Nanobody variants against the At2g42465 MATH domain

The target is the MATH domain of MATH domain and coiled-coil domain-containing protein At2g42465, from Arabidopsis thaliana.

Target sequence: RKALTLTVTNFSQKSSPINSPPFPSGGCNWYIKFYPKGSADDNYLSLFLSPDDPKSLGLNWKRRANFYFVLLNQSGKELHRTPEIGDQWFCDDSLSWGFPQTLPRKKLLDKIFLDNDRFNIEIYI

Starting nanobody, numbered sequentially along the chain: EVQLVESGGGLVQAGGSLRLSCAASGFPFSAEPMDWYRQAPGKQRVVVASITDLGAAKYSNSVKGRFTISRDNAKNTVYLQMNSLKPEDTAVYYCAAEAPLKGAMHFRRYWGQGTQVTVSS

Co-folded model of the target and the binder:
């Protein structure tokens, strides 16, 4: 079930990570971390799910989620879909879970699929 | 491998100043937020200052107006300038980062070894 849509605007100009607003799911708040140039700085798009405000939690906190991402153009056409991450535990040793490589950044920049240099990221939990 | 190495701690009189440094390596430093935490004797480790990759800073109420966090992305270093120090600021100060292992599907929190700050009355 879709939990959030994050709209990325001016994509060709984005180099720094982008965090979604927090959103509720399963009794706690989460956010999406989007890396337009990759979490390893490798020019792949990276997407991660994070619990909101983990710094305020104790050292023994745990959260669990099953989720996947879908990337869509402005007209709703699917550009990419990740596999589902199932039964992952979030804790201080695993703060975010996700995909360090989804699409190469260059692939989106070389194609005119991003009307007005924008696209949507959906997360299903 | 992620490494965070703090320096600059020491003994200082109340009202004095210290500047802490944290040298970082093993992750894309310029793309990640950095934090300073402190742990007073017998207490839990708590965040005192945070800085985003773009330089926006956030502070706990106990240090706001007295401490300044900054970063130098060319040197992979984060700083904590501590002014108007009080005995209550006595603690081990830790640099922290949330970073992925290279190619990993998850992030973890990494810590430095800590540097002792002691503020005498």
């Amino acid at each position: 079930r879709k939990a959030l849509t994050l709209t990325v605007t001016n994509f060709s100009q984005k180099s720094s990570p982008i965090n979604s607003p927090p959103f509720p799911s399963g009794g706690c708040n989460w956010y999406i971390k989007f890396y337009p140039k990759g979490s390893a700085d490798d020019n792949y798009l990276s997407l991660f799910l994070s619990p909101d405000d983990p710094k305020s939690l104790g050292l023994n906190w745990k959260r669990r989620a099953n989720f996947y991402f879908v990337l869509l153009n402005q007209s709703g056409k699917e550009l990419h879909r990740t596999p589902e991450i199932g039964d992952q535990w979030f804790c201080d040793d695993s703060l975010s879970w996700g995909f360090p490589q989804t699409l190469p950044r260059k692939k989106l920049l070389d194609k005119i699929f991003l009307d007005n240099d924008r696209f949507n990221i959906e997360i299903y939990i | 491998e992620v490494q965070l190495v703090e320096s600059g701690g020491g003994l200082v009189q109340a009202g004095g100043s210290l500047r802490l440094s944290c040298a970082a390596s093993g992750f894309p430093f310029s793309a990640e937020p950095m934090d300073w935490y402190r742990q007073a004797p017998g207490k839990q480790r708590v965040v005192v200052a945070s800085i985003t990759d773009l330089g926006a800073a956030k502070y706990s109420n106990s240090v706001k107006g007295r401490f300044t966090i900054s970063r130098d992305n060319a040197k992979n270093t984060v700083y904590l300038q501590m002014n108007s120090l009080k005995p209550e600021d006595t603690a081990v100060y830790y640099c922290a980062a949330e970073a992925p292992l290279k190619g990993a599907m998850h992030f973890r929190r990494y810590w430095g070894q800590g540097t002792q700050v002691t503020v005498s009355s």

All structures and binding outcomes here are computed predictions, not measurements.

Trial 1. If S50F+D53N+L54I+G103A is engineered into the starting nanobody, the first reference, the target is predicted to find it a looser partner. In the reference, CDR2 Ser50 hydrogen-bonds to target Lys55, while Asp53, Leu54 and CDR3 Gly103 only graze the target. The variant has no reliable bound structure. Phenylalanine cannot keep that hydrogen bond, but any of the four changes could be responsible.

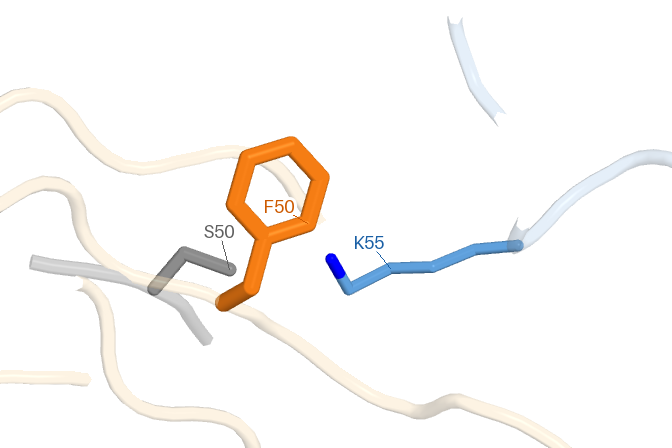
S50F near target Lys55, with the old side chain gray, the new one orange and the target residue blue. Here and below, any dashes link polar atoms that lie close in one sampled model; a bond that most other predictions lack is treated as absent in the text.

Trial 2. Within the binder, M105S decreases predicted affinity. CDR3 Met105 rests against target Ile85, Trp97 and Phe99, and its backbone hydrogen-bonds to that of target Gly98. The serine variant cannot be placed with confidence; a short, polar side chain probably leaves this hydrophobic patch uncovered.

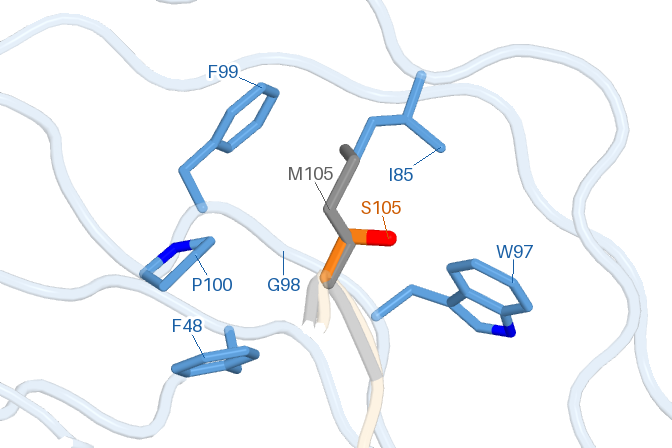
M105S with target Ile85, Trp97, Gly98 and Phe99.

Trial 3. Calculations indicate that P100T+A104M+M105T+R109V disfavors complex formation. These CDR3 changes remove both Met105 and Arg109, which forms a salt bridge with target Asp92; binder Pro100 and Ala104 make only marginal contact. No dependable complex emerges. Lost hydrophobic packing and charge pairing are plausible causes, though they cannot be separated.

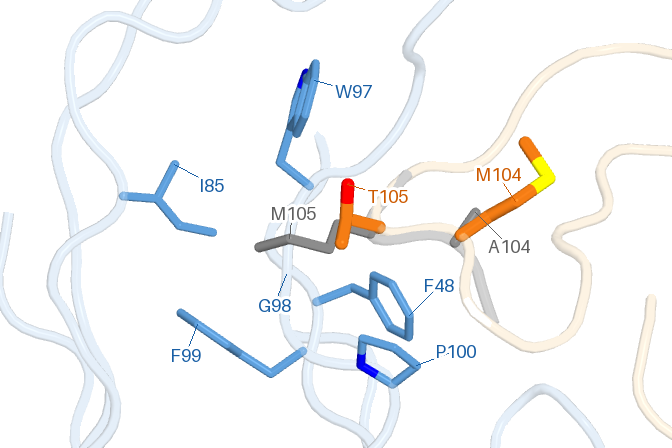
M105T and A104M with target Phe48, Ile85, Trp97 and Phe99.

Trial 4. With A31W+M105I+H106W+R109W built in, the nanobody is expected to be a looser partner. Met105 and Arg109 are again replaced, along with CDR3 His106, which lies against target Ser94 and Trp97, and CDR1 Ala31, which brushes target Pro17. Three tryptophans may also crowd the interface, but the variant's placement is too uncertain to tell.

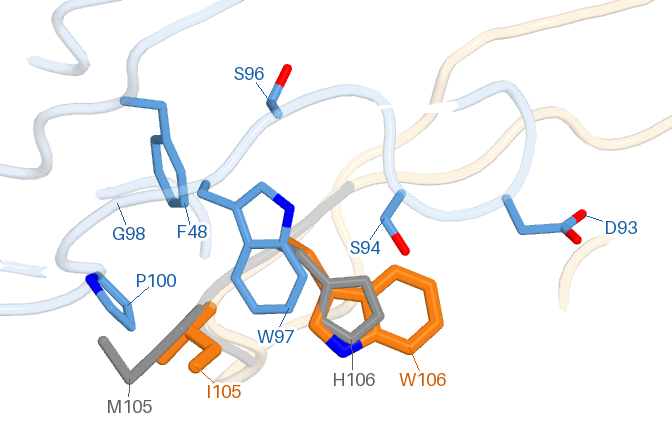
M105I and H106W with target Ser94, Trp97 and Gly98.

Trial 5. The E32I change lowers the binder's computed affinity. CDR1 Glu32 both leans on target Tyr35 and hydrogen-bonds to it. Isoleucine yields no trustworthy bound arrangement, possibly because its nonpolar side chain offers the tyrosine hydroxyl no partner.

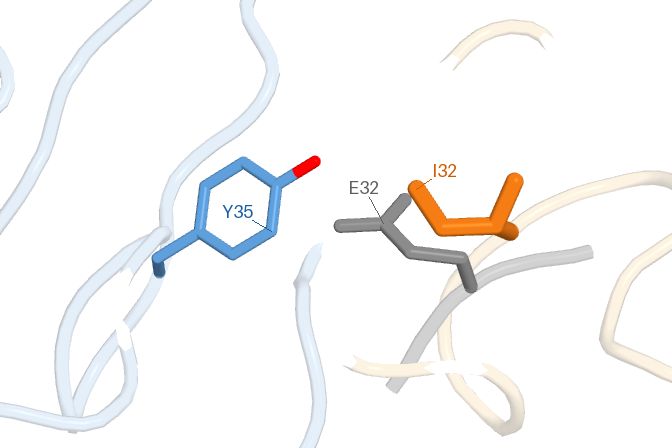
E32I beside target Tyr35.

Trial 6. In the calculations, P28G+S50K+D53R+F107L disfavors the complex. CDR3 Phe107 sits against target Tyr35, Phe48 and Ser96 and pairs its backbone with target Leu95 and Ser96. Leucine gives up the aromatic ring, while Lys50 brings positive charge to a site that contacts target Lys55. Either could hurt, but the new contacts cannot be established.

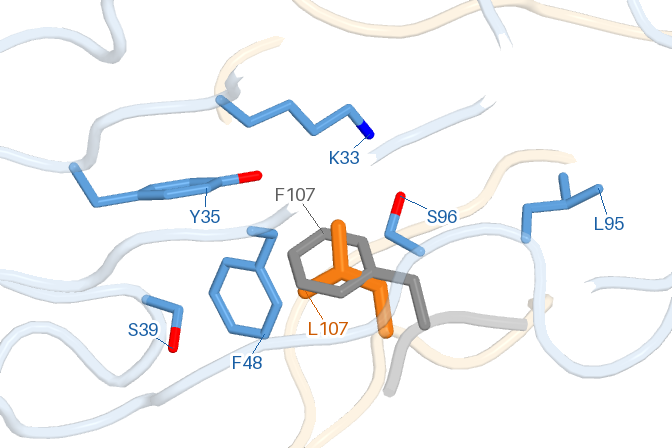
F107L with target Tyr35, Phe48, Leu95 and Ser96.

Trial 7. If P28H is introduced, the target is predicted to find the nanobody an essentially unchanged partner. CDR1 Pro28 skims target Ser39, and histidine makes no consistent contact, suggesting a peripheral position. Elsewhere, binder Lys102 gains contact with target Ala40 and binder Arg109 loses its packing with target Leu95. The starting design remains the reference.

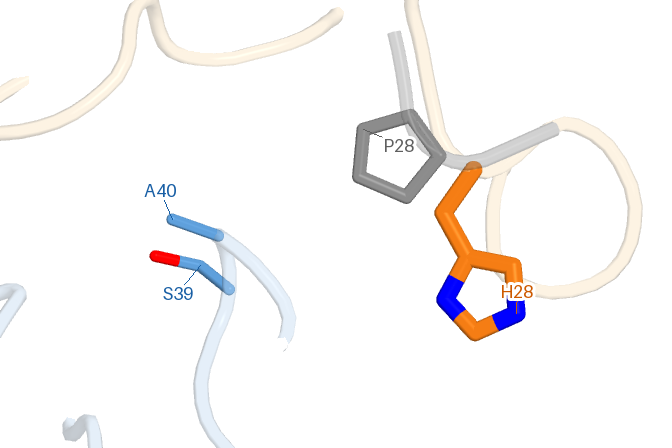
P28H near target Ser39 and Ala40.

Trial 8. Within the binder, P100I increases predicted affinity. The CDR3 proline hardly reaches target Ser39, whereas isoleucine settles against Phe48 on a target strand. Covering that aromatic ring with a branched hydrophobic side chain likely explains the gain. This variant becomes the reference.

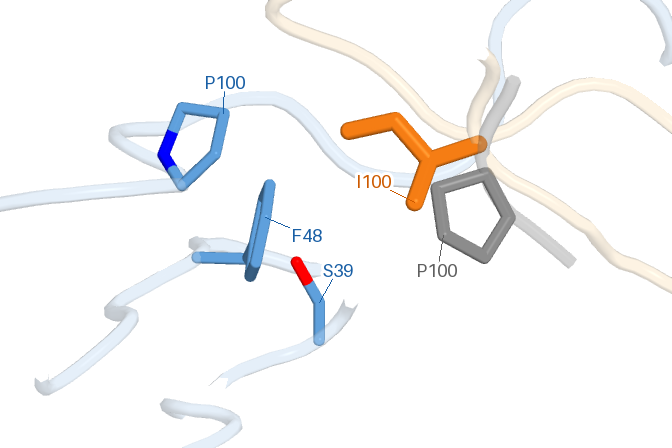
Binder P100I with target Ser39, Phe48 and the target's own Pro100.

Trial 9. Calculations indicate that E32Y strongly disfavors complex formation. The glutamate that bonds to target Tyr35 is gone, and no convincing binding mode remains. Tyrosine can form hydrogen bonds, so this result and E32I together suggest that the site needs glutamate's charge or shape.

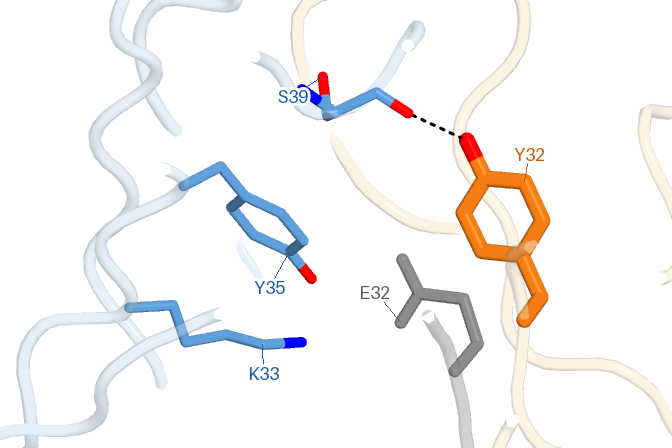
E32Y with target Lys33, Tyr35 and Ser39.

Trial 10. With R109S engineered in, the nanobody is modelled as a looser partner. Arginine forms a salt bridge with target Asp92 and lies along target Leu95; serine scarcely reaches either. Binder Ser50 also loses its hydrogen bond to target Lys55, and binder Met105 its packing with target Ile85. The long, positive side chain may steady the wider interface.

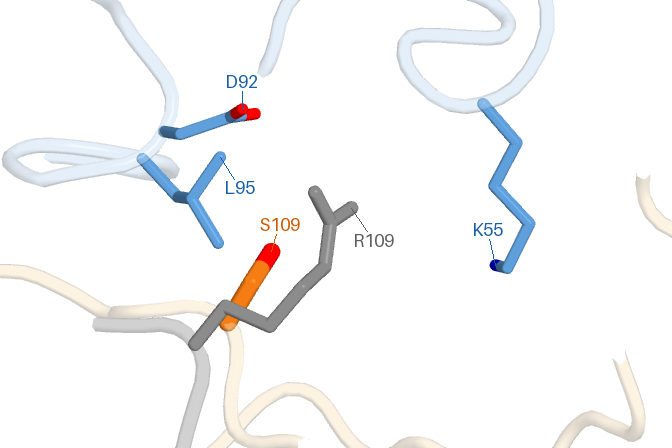
R109S with target Lys55, Asp92 and Leu95.

Trial 11. The D53Q change leaves computed affinity about the same. CDR2 Asp53 has only glancing contact with target Ser16 and Pro17, and glutamine merely brushes Pro17, so the negative charge seems dispensable here. The P100I variant remains the reference.

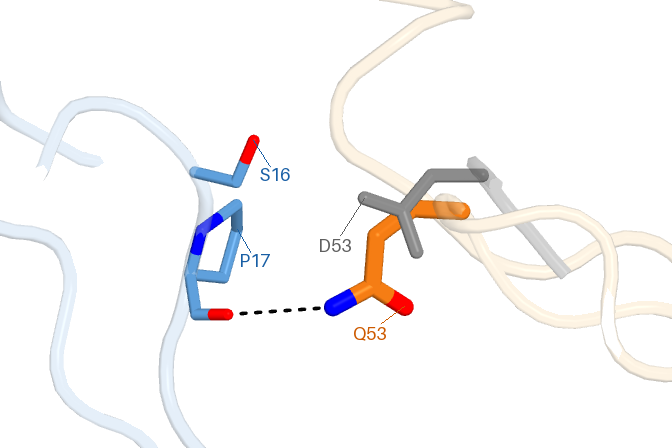
D53Q near target Ser16 and Pro17.

Trial 12. By calculation, P28A+A104G+M105L+R108I strongly disfavors the complex. In the reference, Pro28 rests on target Ala40, Ala104 grazes target Pro100, Met105 covers its hydrophobic patch and Arg108 forms a salt bridge with target Asp93. The variant has no well-defined placement. Leucine's different shape, glycine's flexibility and the lost charge could each contribute.

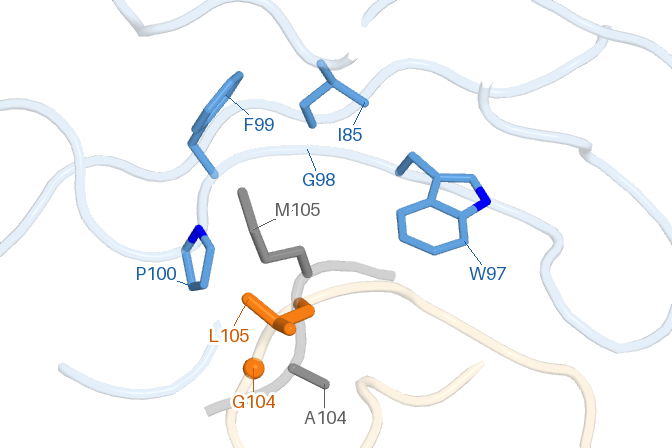
M105L and A104G with target Ile85, Trp97, Phe99 and Pro100.

Trial 13. If H106V is introduced, the target is expected to bind the nanobody about as tightly as before. Valine contacts target Ser94 and Trp97 as histidine does, suggesting that the ring is unnecessary. Neighboring binder Met105 trades packing with target Trp97 for Gly98. The change is not carried forward.

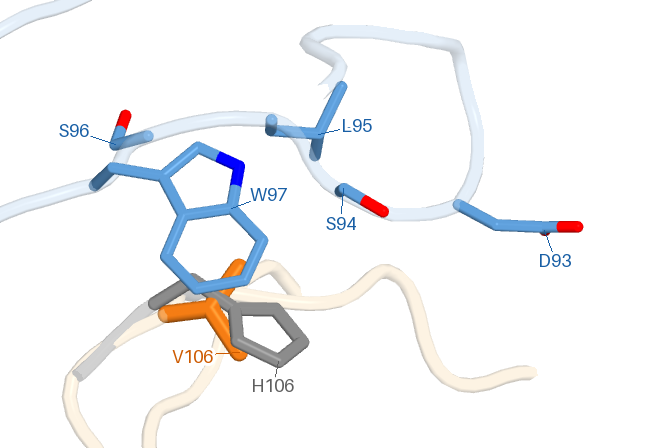
H106V with target Ser94 and Trp97.

Trial 14. Within the binder, E32D+M105D+H106D+F107L sharply decreases predicted affinity. No credible complex is available to inspect. Asp32 keeps its charge but may fall short of target Tyr35, Asp105 brings charge to a hydrophobic patch, Asp106 adds another beside it, and Leu107 lacks the aromatic ring. Their individual effects are unknown.

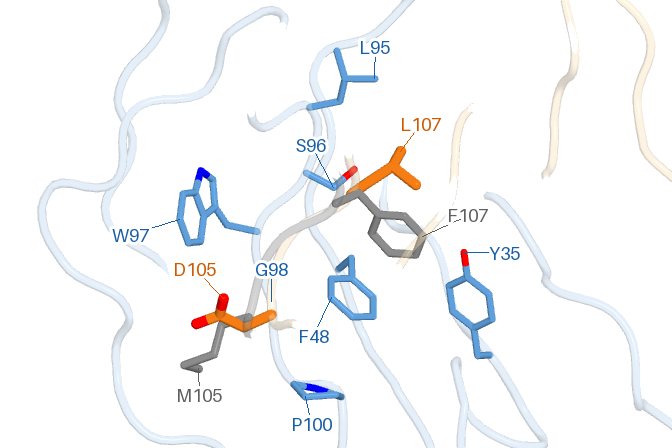
F107L and M105D with target Tyr35, Phe48, Trp97 and Gly98.

Trial 15. Calculations indicate that A31L+L54E+K58R+H106N strongly favors complex formation. Where Ala31 only grazes target Pro17, Leu31 fits against target Pro17, Tyr35 and Ser39. Glu54 turns a faint contact with target Ser16 into a hydrogen bond, and Asn106 hydrogen-bonds to target Ser94 while staying against Trp97. CDR2 position 58 has no persistent contact before or after, and binder Arg109 loses its packing with target Leu95. The added packing and hydrogen bonds plausibly explain the gain, though no single change can be credited. This variant becomes the reference.

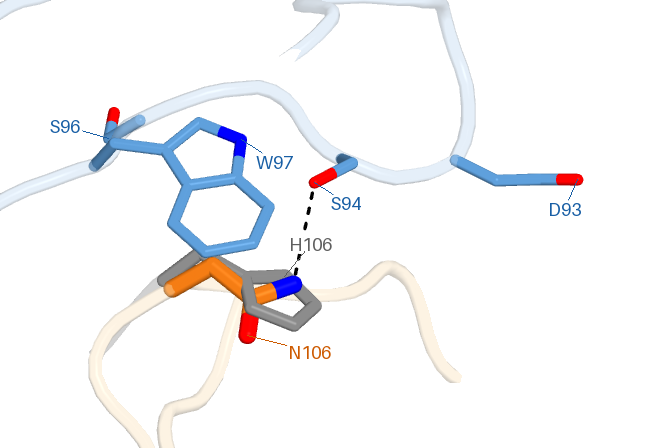
H106N with target Ser94, Ser96 and Trp97.

The best design overall carries A31L+L54E+K58R+P100I+H106N. Its predicted binding is far better than the starting design's, and its modelled interface is moderately confident.

Final sequence: EVQLVESGGGLVQAGGSLRLSCAASGFPFSLEPMDWYRQAPGKQRVVVASITDEGAARYSNSVKGRFTISRDNAKNTVYLQMNSLKPEDTAVYYCAAEAILKGAMNFRRYWGQGTQVTVSS

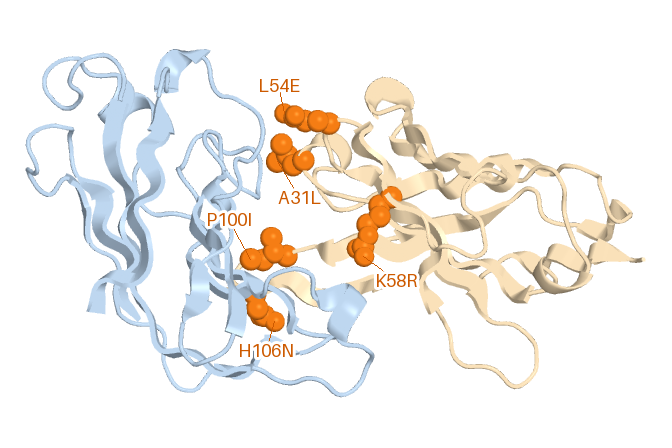
The whole final complex, with the target pale blue, the binder pale orange and side chains that differ from the start as orange spheres.

For this target, the predictions favor a CDR3 that pairs its backbone with the strand spanning target Ser94 to Phe99 and covers the nearby hydrophobic surface. That means a long, flexible Met105 against target Ile85, Trp97 and Phe99, an aromatic Phe107 against target Tyr35 and Phe48, and a branched Ile100 against target Phe48. Single changes support Met105 and Ile100; the case for Phe107 rests on its contacts and on combined changes.

The predictions also favor binder Glu32, which bonds to target Tyr35 and in the final design forms a salt bridge with target Lys33, and binder Arg109 opposite target Asp92. Hydrophobic Leu31 and hydrogen-bonding Glu54 and Asn106 are favored as a group, together with Arg58. Binder positions 28, 53 and 106 tolerate some variation. The clearest things to avoid are a small polar residue at binder position 105, isoleucine or tyrosine at 32, and a short, uncharged side chain at 109.